The target is bacterial queuine tRNA-ribosyltransferase.

Target sequence: MGTPDDILKSVARGIDMFDCVLPTRAGRHGLAFTRFGRINLRNARYAEDSRPLDPQSPCPAARDYSRAYLHHLVKSNEALGGMLLTWNNLSYYQQRMQDIRTSIKAGCYADFCAEANALWEQSNKALAH

Starting nanobody, numbered sequentially along the chain: EVQLVESGGGLVQPGGSLRLSCTTSTSIFRFGGMGWYRQAPGKQRELVASINRGGNTYYADSMKGRFTISRDNARNTVFLEMNNLTTEDTAVYYCNAIEFSGGRLTGNYWGQGTQVTVSS

This is the structural model for those sequences.
Amino acid sequence: MGTPDDILKSVARGIDMFDCVLPTRAGRHGLAFTRFGRINLRNARYAEDSRPLDPQSPCPAARDYSRAYLHHLVKSNEALGGMLLTWNNLSYYQQRMQDIRTSIKAGCYADFCAEANALWEQSNKALAH
Amino acid sequence: EVQLVESGGGLVQPGGSLRLSCTTSTSIFRFGGMGWYRQAPGKQRELVASINRGGNTYYADSMKGRFTISRDNARNTVFLEMNNLTTEDTAVYYCNAIEFSGGRLTGNYWGQGTQVTVSS
Repeated sequence: MGTPDDILKSVARGIDMFDCVLPTRAGRHGLAFTRFGRINLRNARYAEDSRPLDPQSPCPAARDYSRAYLHHLVKSNEALGGMLLTWNNLSYYQQRMQDIRTSIKAGCYADFCAEANALWEQSNKALAH
Repeated sequence: EVQLVESGGGLVQPGGSLRLSCTTSTSIFRFGGMGWYRQAPGKQRELVASINRGGNTYYADSMKGRFTISRDNARNTVFLEMNNLTTEDTAVYYCNAIEFSGGRLTGNYWGQGTQVTVSS
């Protein structure tokens, strides 16, 4: 892993290895990517969850819709559910790739990855709630 | 807000040495990474060296052995020691600081730059 392109490909390959091969396919199946981890909106635990996917996201799909509403759309097989989750997933991917590129250019990619992974692990424990 | 103030640039003869300083207006521990970039006329800005919160350093391949980055946490300052300078090192040198929070990059701060000129 020596070039910026090799690093980006390794991160992208890791995303594919989590059984969400493309942001659009994941969205159609009710799966949202967030900086806190994956959220499966089909899970009944979100049926009354008023929180958005990520209140600090620049993407309206992540910020302006409750998990409960998204759960309802996905459970009801409404096209809007897949569209909003796809929008979130593409925005998340672009945000993450931008952060990776900037951290590589600054020579601090390893530190950035450590911070991101730590949040993901901490949040995975919290998401059981 | 966050301010980065560079000093130590100037005119130096080939083979000479300079020490650049970059002082932050806030605690240096706020930043996950700090570093020096340079931009020569007509060229893209390029990384020279970086140092993380824990003191680990990274150098661009062309700078190895001649340049040393270090930090003084008590003074909120990062240094670049430049030795054996050549005319090809003539550029504006910029201090940079990168902030991570909440699993994402939340700040990317730049100084105004300090001119380094290597000329006989």

Every structure and outcome described here is a computed prediction, and none rests on a binding measurement.

The first mutant combines Tyr58Thr and Ile98Lys. In the starting nanobody, which serves as the template, Tyr58 of CDR2 grazes target Gly107, and Ile98 of CDR3 rests against target Ala106 and Cys108. Predicted binding is reduced. No reliable complex emerges, perhaps because a charged lysine suits this nonpolar patch poorly, although the two changes cannot be separated.

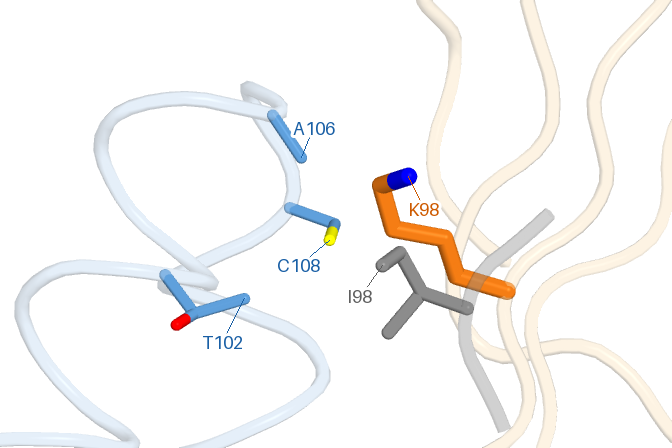
Ile98Lys near target Thr102, Ala106 and Cys108, with the old side chain gray, the new one orange and target residues blue. Dashes in these pictures mark polar contacts in a single prediction; some don't hold up in repeat predictions, and the text doesn't count them.

Ile98Tyr is next paired with Leu105Arg. Ile98 lies on the same patch, while Leu105, also in CDR3, covers target Asp99 and Thr102 and forms a backbone hydrogen bond to Asp99. This mutant is far inferior by the score and cannot be placed with confidence. Both replacements are larger and more polar, and either may crowd the interface.

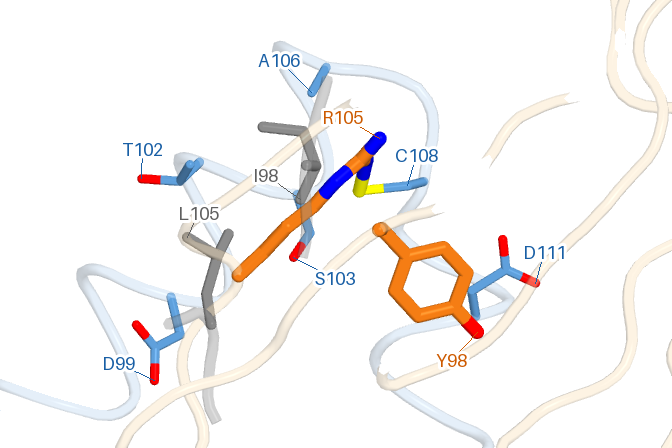
Leu105Arg and Ile98Tyr with target Asp99, Thr102, Ala106 and Cys108.

Ile98Ala shortens the side chain facing target Ala106 and Cys108, and Phe29Ser alters a CDR1 residue with no stable target contact. Predicted binding is reduced, and the binding mode is uncertain. Every mutant lacking Ile98 has fared worse, suggesting a need for its size and hydrophobicity, but each carries a second change.

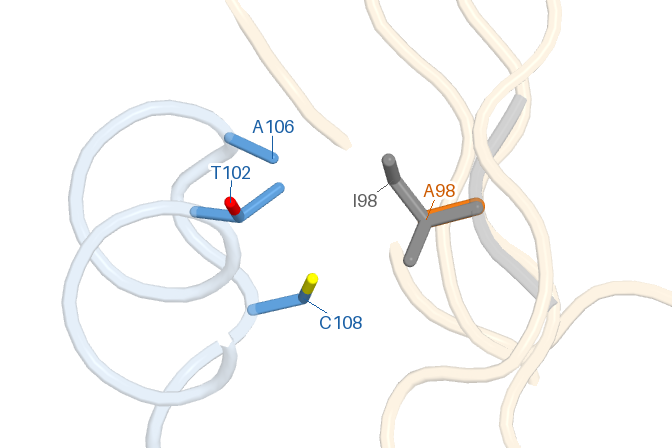
Ile98Ala laid onto the template's pose, with target Thr102, Ala106 and Cys108.

Gly103Thr adds a side chain where the CDR3 backbone hydrogen-bonds to target Arg96. This alone greatly reduces predicted binding. No dependable pose remains, and the loop plausibly needs either glycine's small size or its unusual backbone freedom.

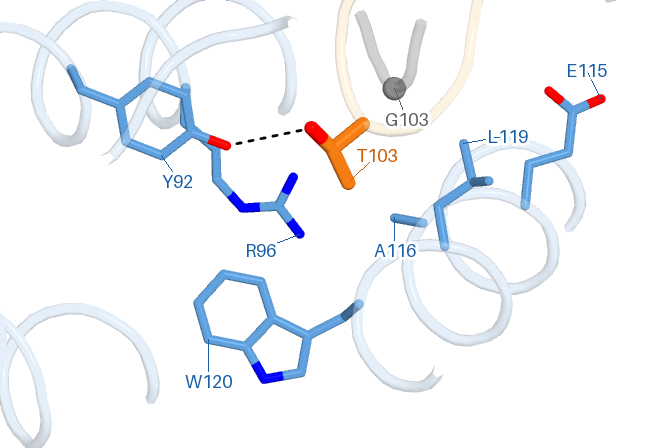
Gly103Thr among target Tyr92, Arg96, Ala116 and Trp120.

Tyr58His exchanges the CDR2 ring that brushes target Gly107 for a smaller one. Predicted binding is essentially unchanged, and the template is retained. His58 makes no persistent contact, and binder Ser50 loses its hydrogen bond to the Gly107 backbone, so both interactions appear dispensable.

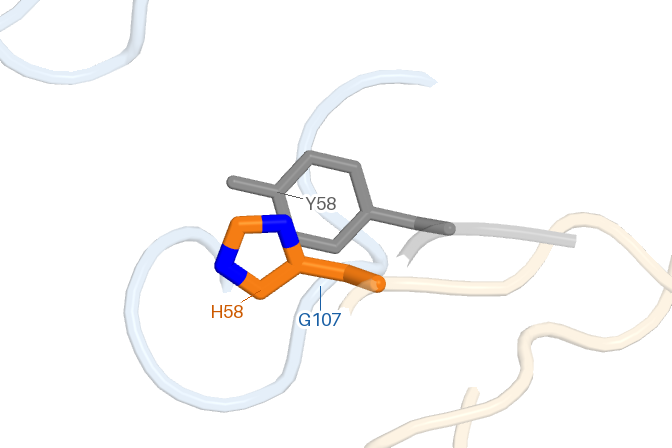
Tyr58His beside target Gly107.

Arg104Leu replaces a CDR3 arginine that lies against target Arg35, another positive residue. The mutant is superior by the score and becomes the template. Leu104 nestles among target Arg35, Tyr92, Gln95 and Arg96, and binder Gly102 gains a backbone hydrogen bond to Tyr92. Relief of charge repulsion and broader packing probably outweigh the hydrogen bonds lost from binder Tyr37 and Ser50 to the backbone of target Lys105, Ala106 and Gly107.

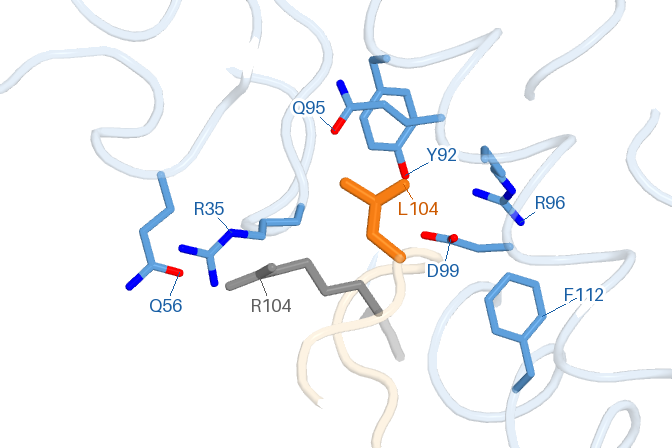
Arg104Leu among target Arg35, Tyr92, Gln95 and Arg96.

Leu104Thr alters that newly packed residue, together with Ser50Asn in CDR2, where the serine now hydrogen-bonds to the backbone of target Ala106. The pair is inferior by the score. Asn50 bonds to the target Lys105 backbone and touches Ala106. Thr104 keeps target Arg35 and hydrogen-bonds to Asp99, but leaves Tyr92, Gln95 and Arg96, while binder Gly102 loses its bond to Tyr92. The new polar contacts seem insufficient to replace leucine's packing.

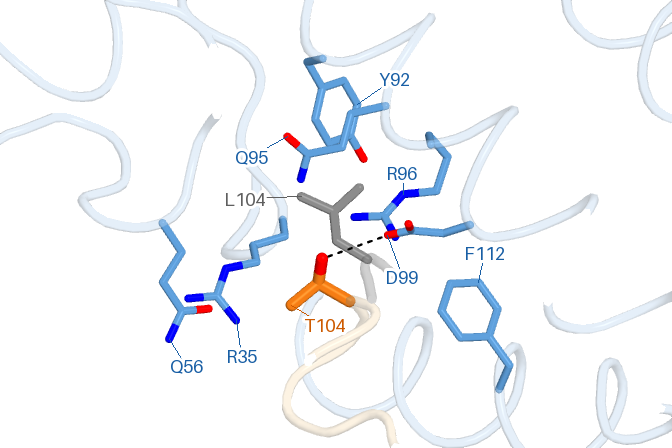
Leu104Thr with target Arg35, Tyr92, Gln95, Arg96 and Asp99.

Phe100Leu removes a CDR3 ring that meets target Phe112, and Leu104Arg restores arginine beside target Arg35. Predicted binding is sharply reduced, with no trustworthy pose. Renewed repulsion probably contributes, but the mutant differs from the starting nanobody, which does have a defined pose, only by Phe100Leu. The aromatic ring therefore appears important.

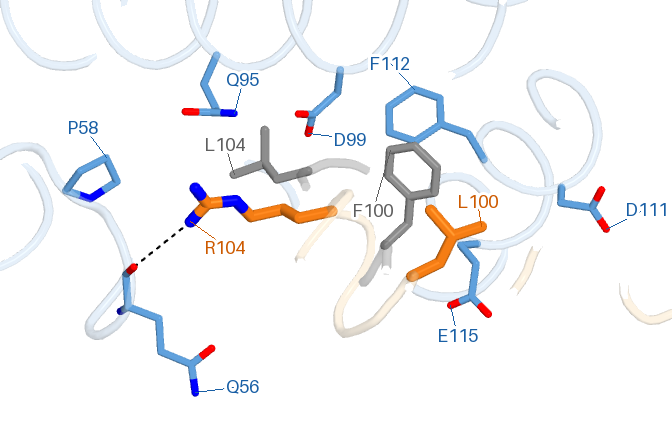
Leu104Arg and Phe100Leu with target Gln95, Asp99, Phe112 and Glu115.

Thr106Ser removes one methyl group from a CDR3 residue in slight contact with target Arg35. By the score, the mutant is far inferior, and its placement is unresolved. So marginal a contact does not explain the loss; threonine's branching may help to shape the loop.

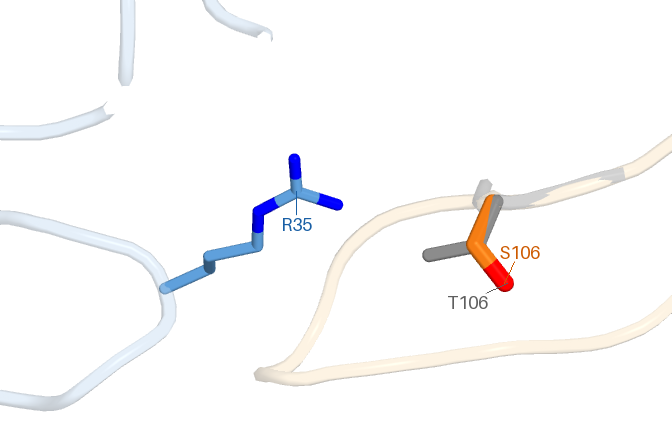
Thr106Ser beside target Arg35.

Ser101Arg and Leu105Ile both fall in CDR3, where Ser101 skims target Arg35 and Glu115, and Leu105 sits on target Asp99 and Thr102. Predicted binding is improved, and both changes enter the template. Ile105 preserves leucine's packing and backbone hydrogen bond, while Arg101 lightly touches target Arg35, Phe36, Glu115 and Leu119. Binder Ile98 no longer packs against target Cys108. Arginine's reach or isoleucine's stiffening of the backbone could help, but the contacts single out neither.

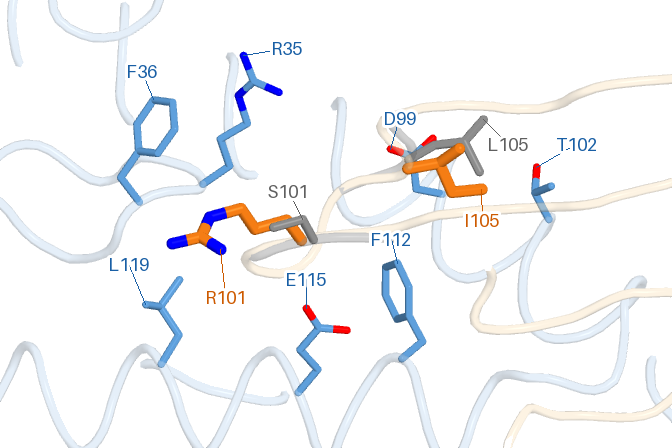
Leu105Ile and Ser101Arg with target Phe36, Asp99, Thr102 and Glu115.

Phe100Ile and Ile105Tyr trade a ring for a branched side chain and the reverse. In the template, Phe100 spans target Cys108, Asp111, Phe112 and Glu115, and Ile105 covers target Asp99 and Thr102. A large reduction in predicted binding follows, without a credible complex. This fits a need for phenylalanine at position 100, though tyrosine may also be too bulky at 105.

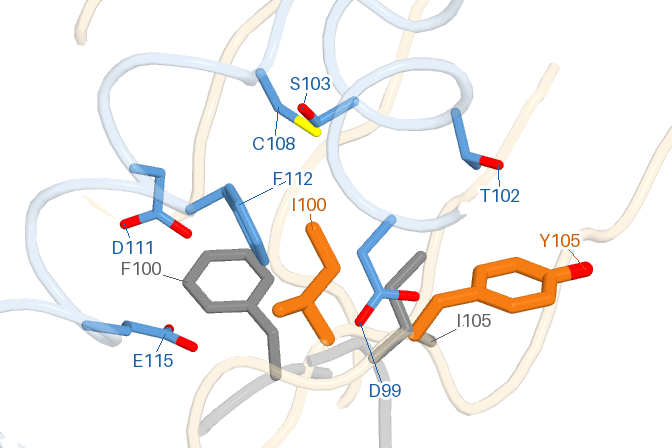
Phe100Ile and Ile105Tyr with target Asp99, Thr102, Asp111 and Phe112.

Leu104Gln puts an amide where the binder's leucine contacts target Arg35, Tyr92, Gln95 and Arg96. The mutant is inferior by the score. Of these partners Gln104 keeps only Arg35, to which it hydrogen-bonds, and binder Gly102 loses its bond to Tyr92. Binder Tyr37 regains its bonds to the target backbone, and binder Arg53 forms a salt bridge with target Glu115. As with threonine, added polar interactions apparently cannot compensate for lost packing.

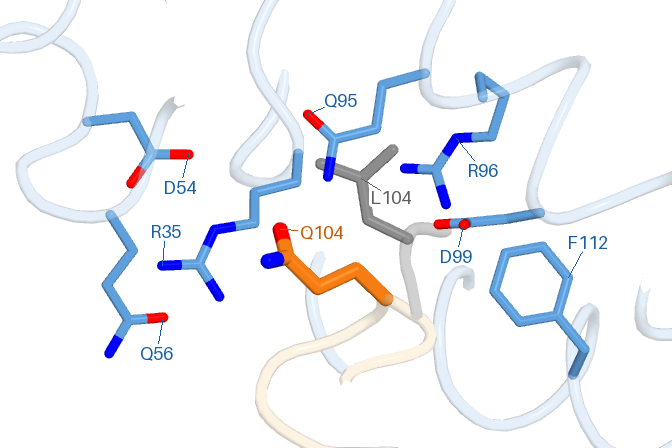
Leu104Gln with target Arg35, Gln95, Arg96 and Asp99.

Gly33Asn and Gly54Lys replace a CDR1 glycine that just reaches target Cys108 and a CDR2 glycine with no lasting target contact. Together they improve predicted binding and are carried forward. Asn33 packs against Cys108, whereas Lys54 finds no steady partner. Binder Leu47, Tyr58 and Ile105 gain packing against target Ala106, Gly107 and Phe112, respectively. The nanobody may be seated more snugly, although neither change can be credited alone.

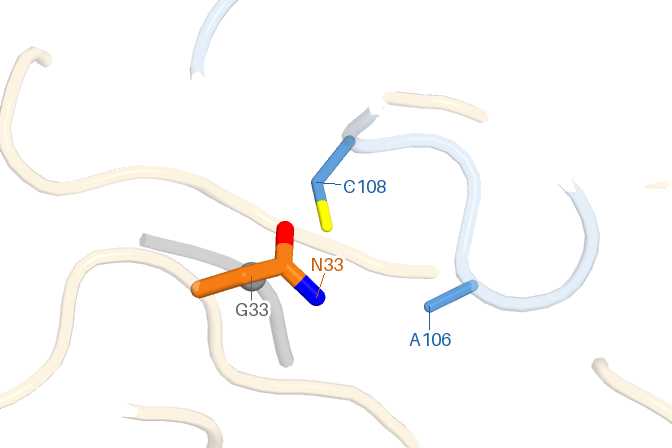
Gly33Asn near target Ala106 and Cys108.

Gly102Glu and Asn108Asp add two negative charges to CDR3, where the Gly102 backbone bonds to target Tyr92 and Asn108 grazes target Thr102. The result is far inferior by the score. Glu102 forms a salt bridge and a backbone hydrogen bond with target Arg35 and also bonds to target Gln56, while Asp108 still only grazes Thr102. Binder Arg53, Phe100 and Gly103 gain contacts too, but Leu104 loses target Tyr92 and Arg96. The loop may have shifted at the expense of more valuable packing.

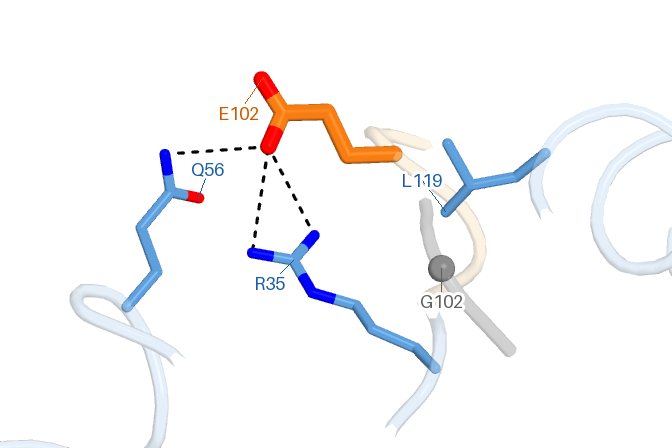
Gly102Glu with target Arg35, Gln56 and Leu119, the template laid onto the mutant's pose.

Phe100Tyr adds a hydroxyl to the ring lying on target Asp111, Phe112 and Glu115, and Gly103Glu replaces a glycine in faint contact with target Tyr92, Arg96, Phe112 and Ala116. Predicted binding is greatly reduced, and no convincing pose is found. Given the effect of Gly103Thr, losing the glycine could suffice, which leaves the hydroxyl's effect unknown.

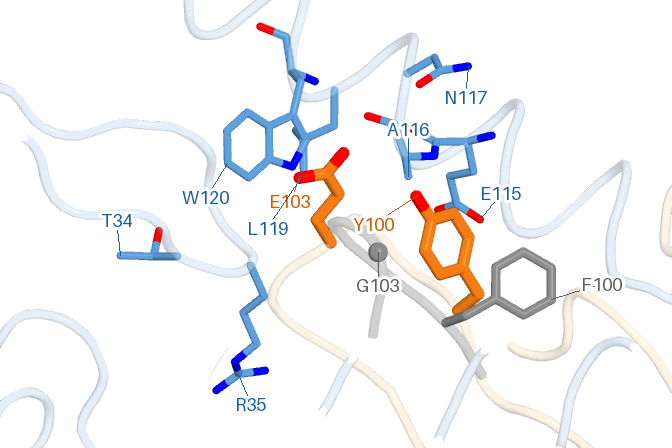
Phe100Tyr and Gly103Glu laid onto the template's pose, with target Arg35, Glu115, Ala116 and Trp120.

The best design carries Gly33Asn, Gly54Lys, Ser101Arg, Arg104Leu and Leu105Ile. It is far superior to the starting nanobody by the score, and its interface is predicted with moderate confidence.

Final sequence: EVQLVESGGGLVQPGGSLRLSCTTSTSIFRFGNMGWYRQAPGKQRELVASINRKGNTYYADSMKGRFTISRDNARNTVFLEMNNLTTEDTAVYYCNAIEFRGGLITGNYWGQGTQVTVSS

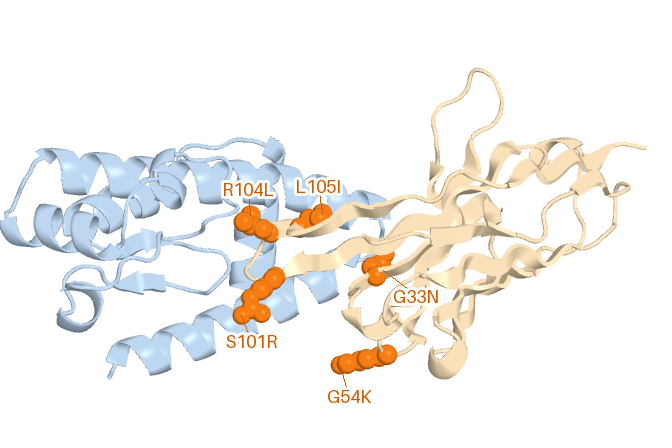
The final complex, with the target pale blue, the binder pale orange and the changed side chains as orange spheres.

Against this target, the predictions favor an interface carried mainly by CDR3. They favor hydrophobic leucine at binder position 104, among target Arg35, Tyr92, Gln95 and Arg96; phenylalanine at 100, against target Phe112; and an aliphatic residue at 105, over target Asp99 and Thr102. Binder Gly103 and Thr106 are best retained, as are Ile98 and Gly102 on less direct evidence. Binder Arg101 and Asn33 add packing against target Phe36 and Cys108, though each is supported only as part of a pair, with Ile105 and Lys54 respectively. The predictions disfavor positive or polar residues at 104, side chains at 103, loss of the ring at 100, and hydrogen bonds or salt bridges gained at the cost of packing around Leu104.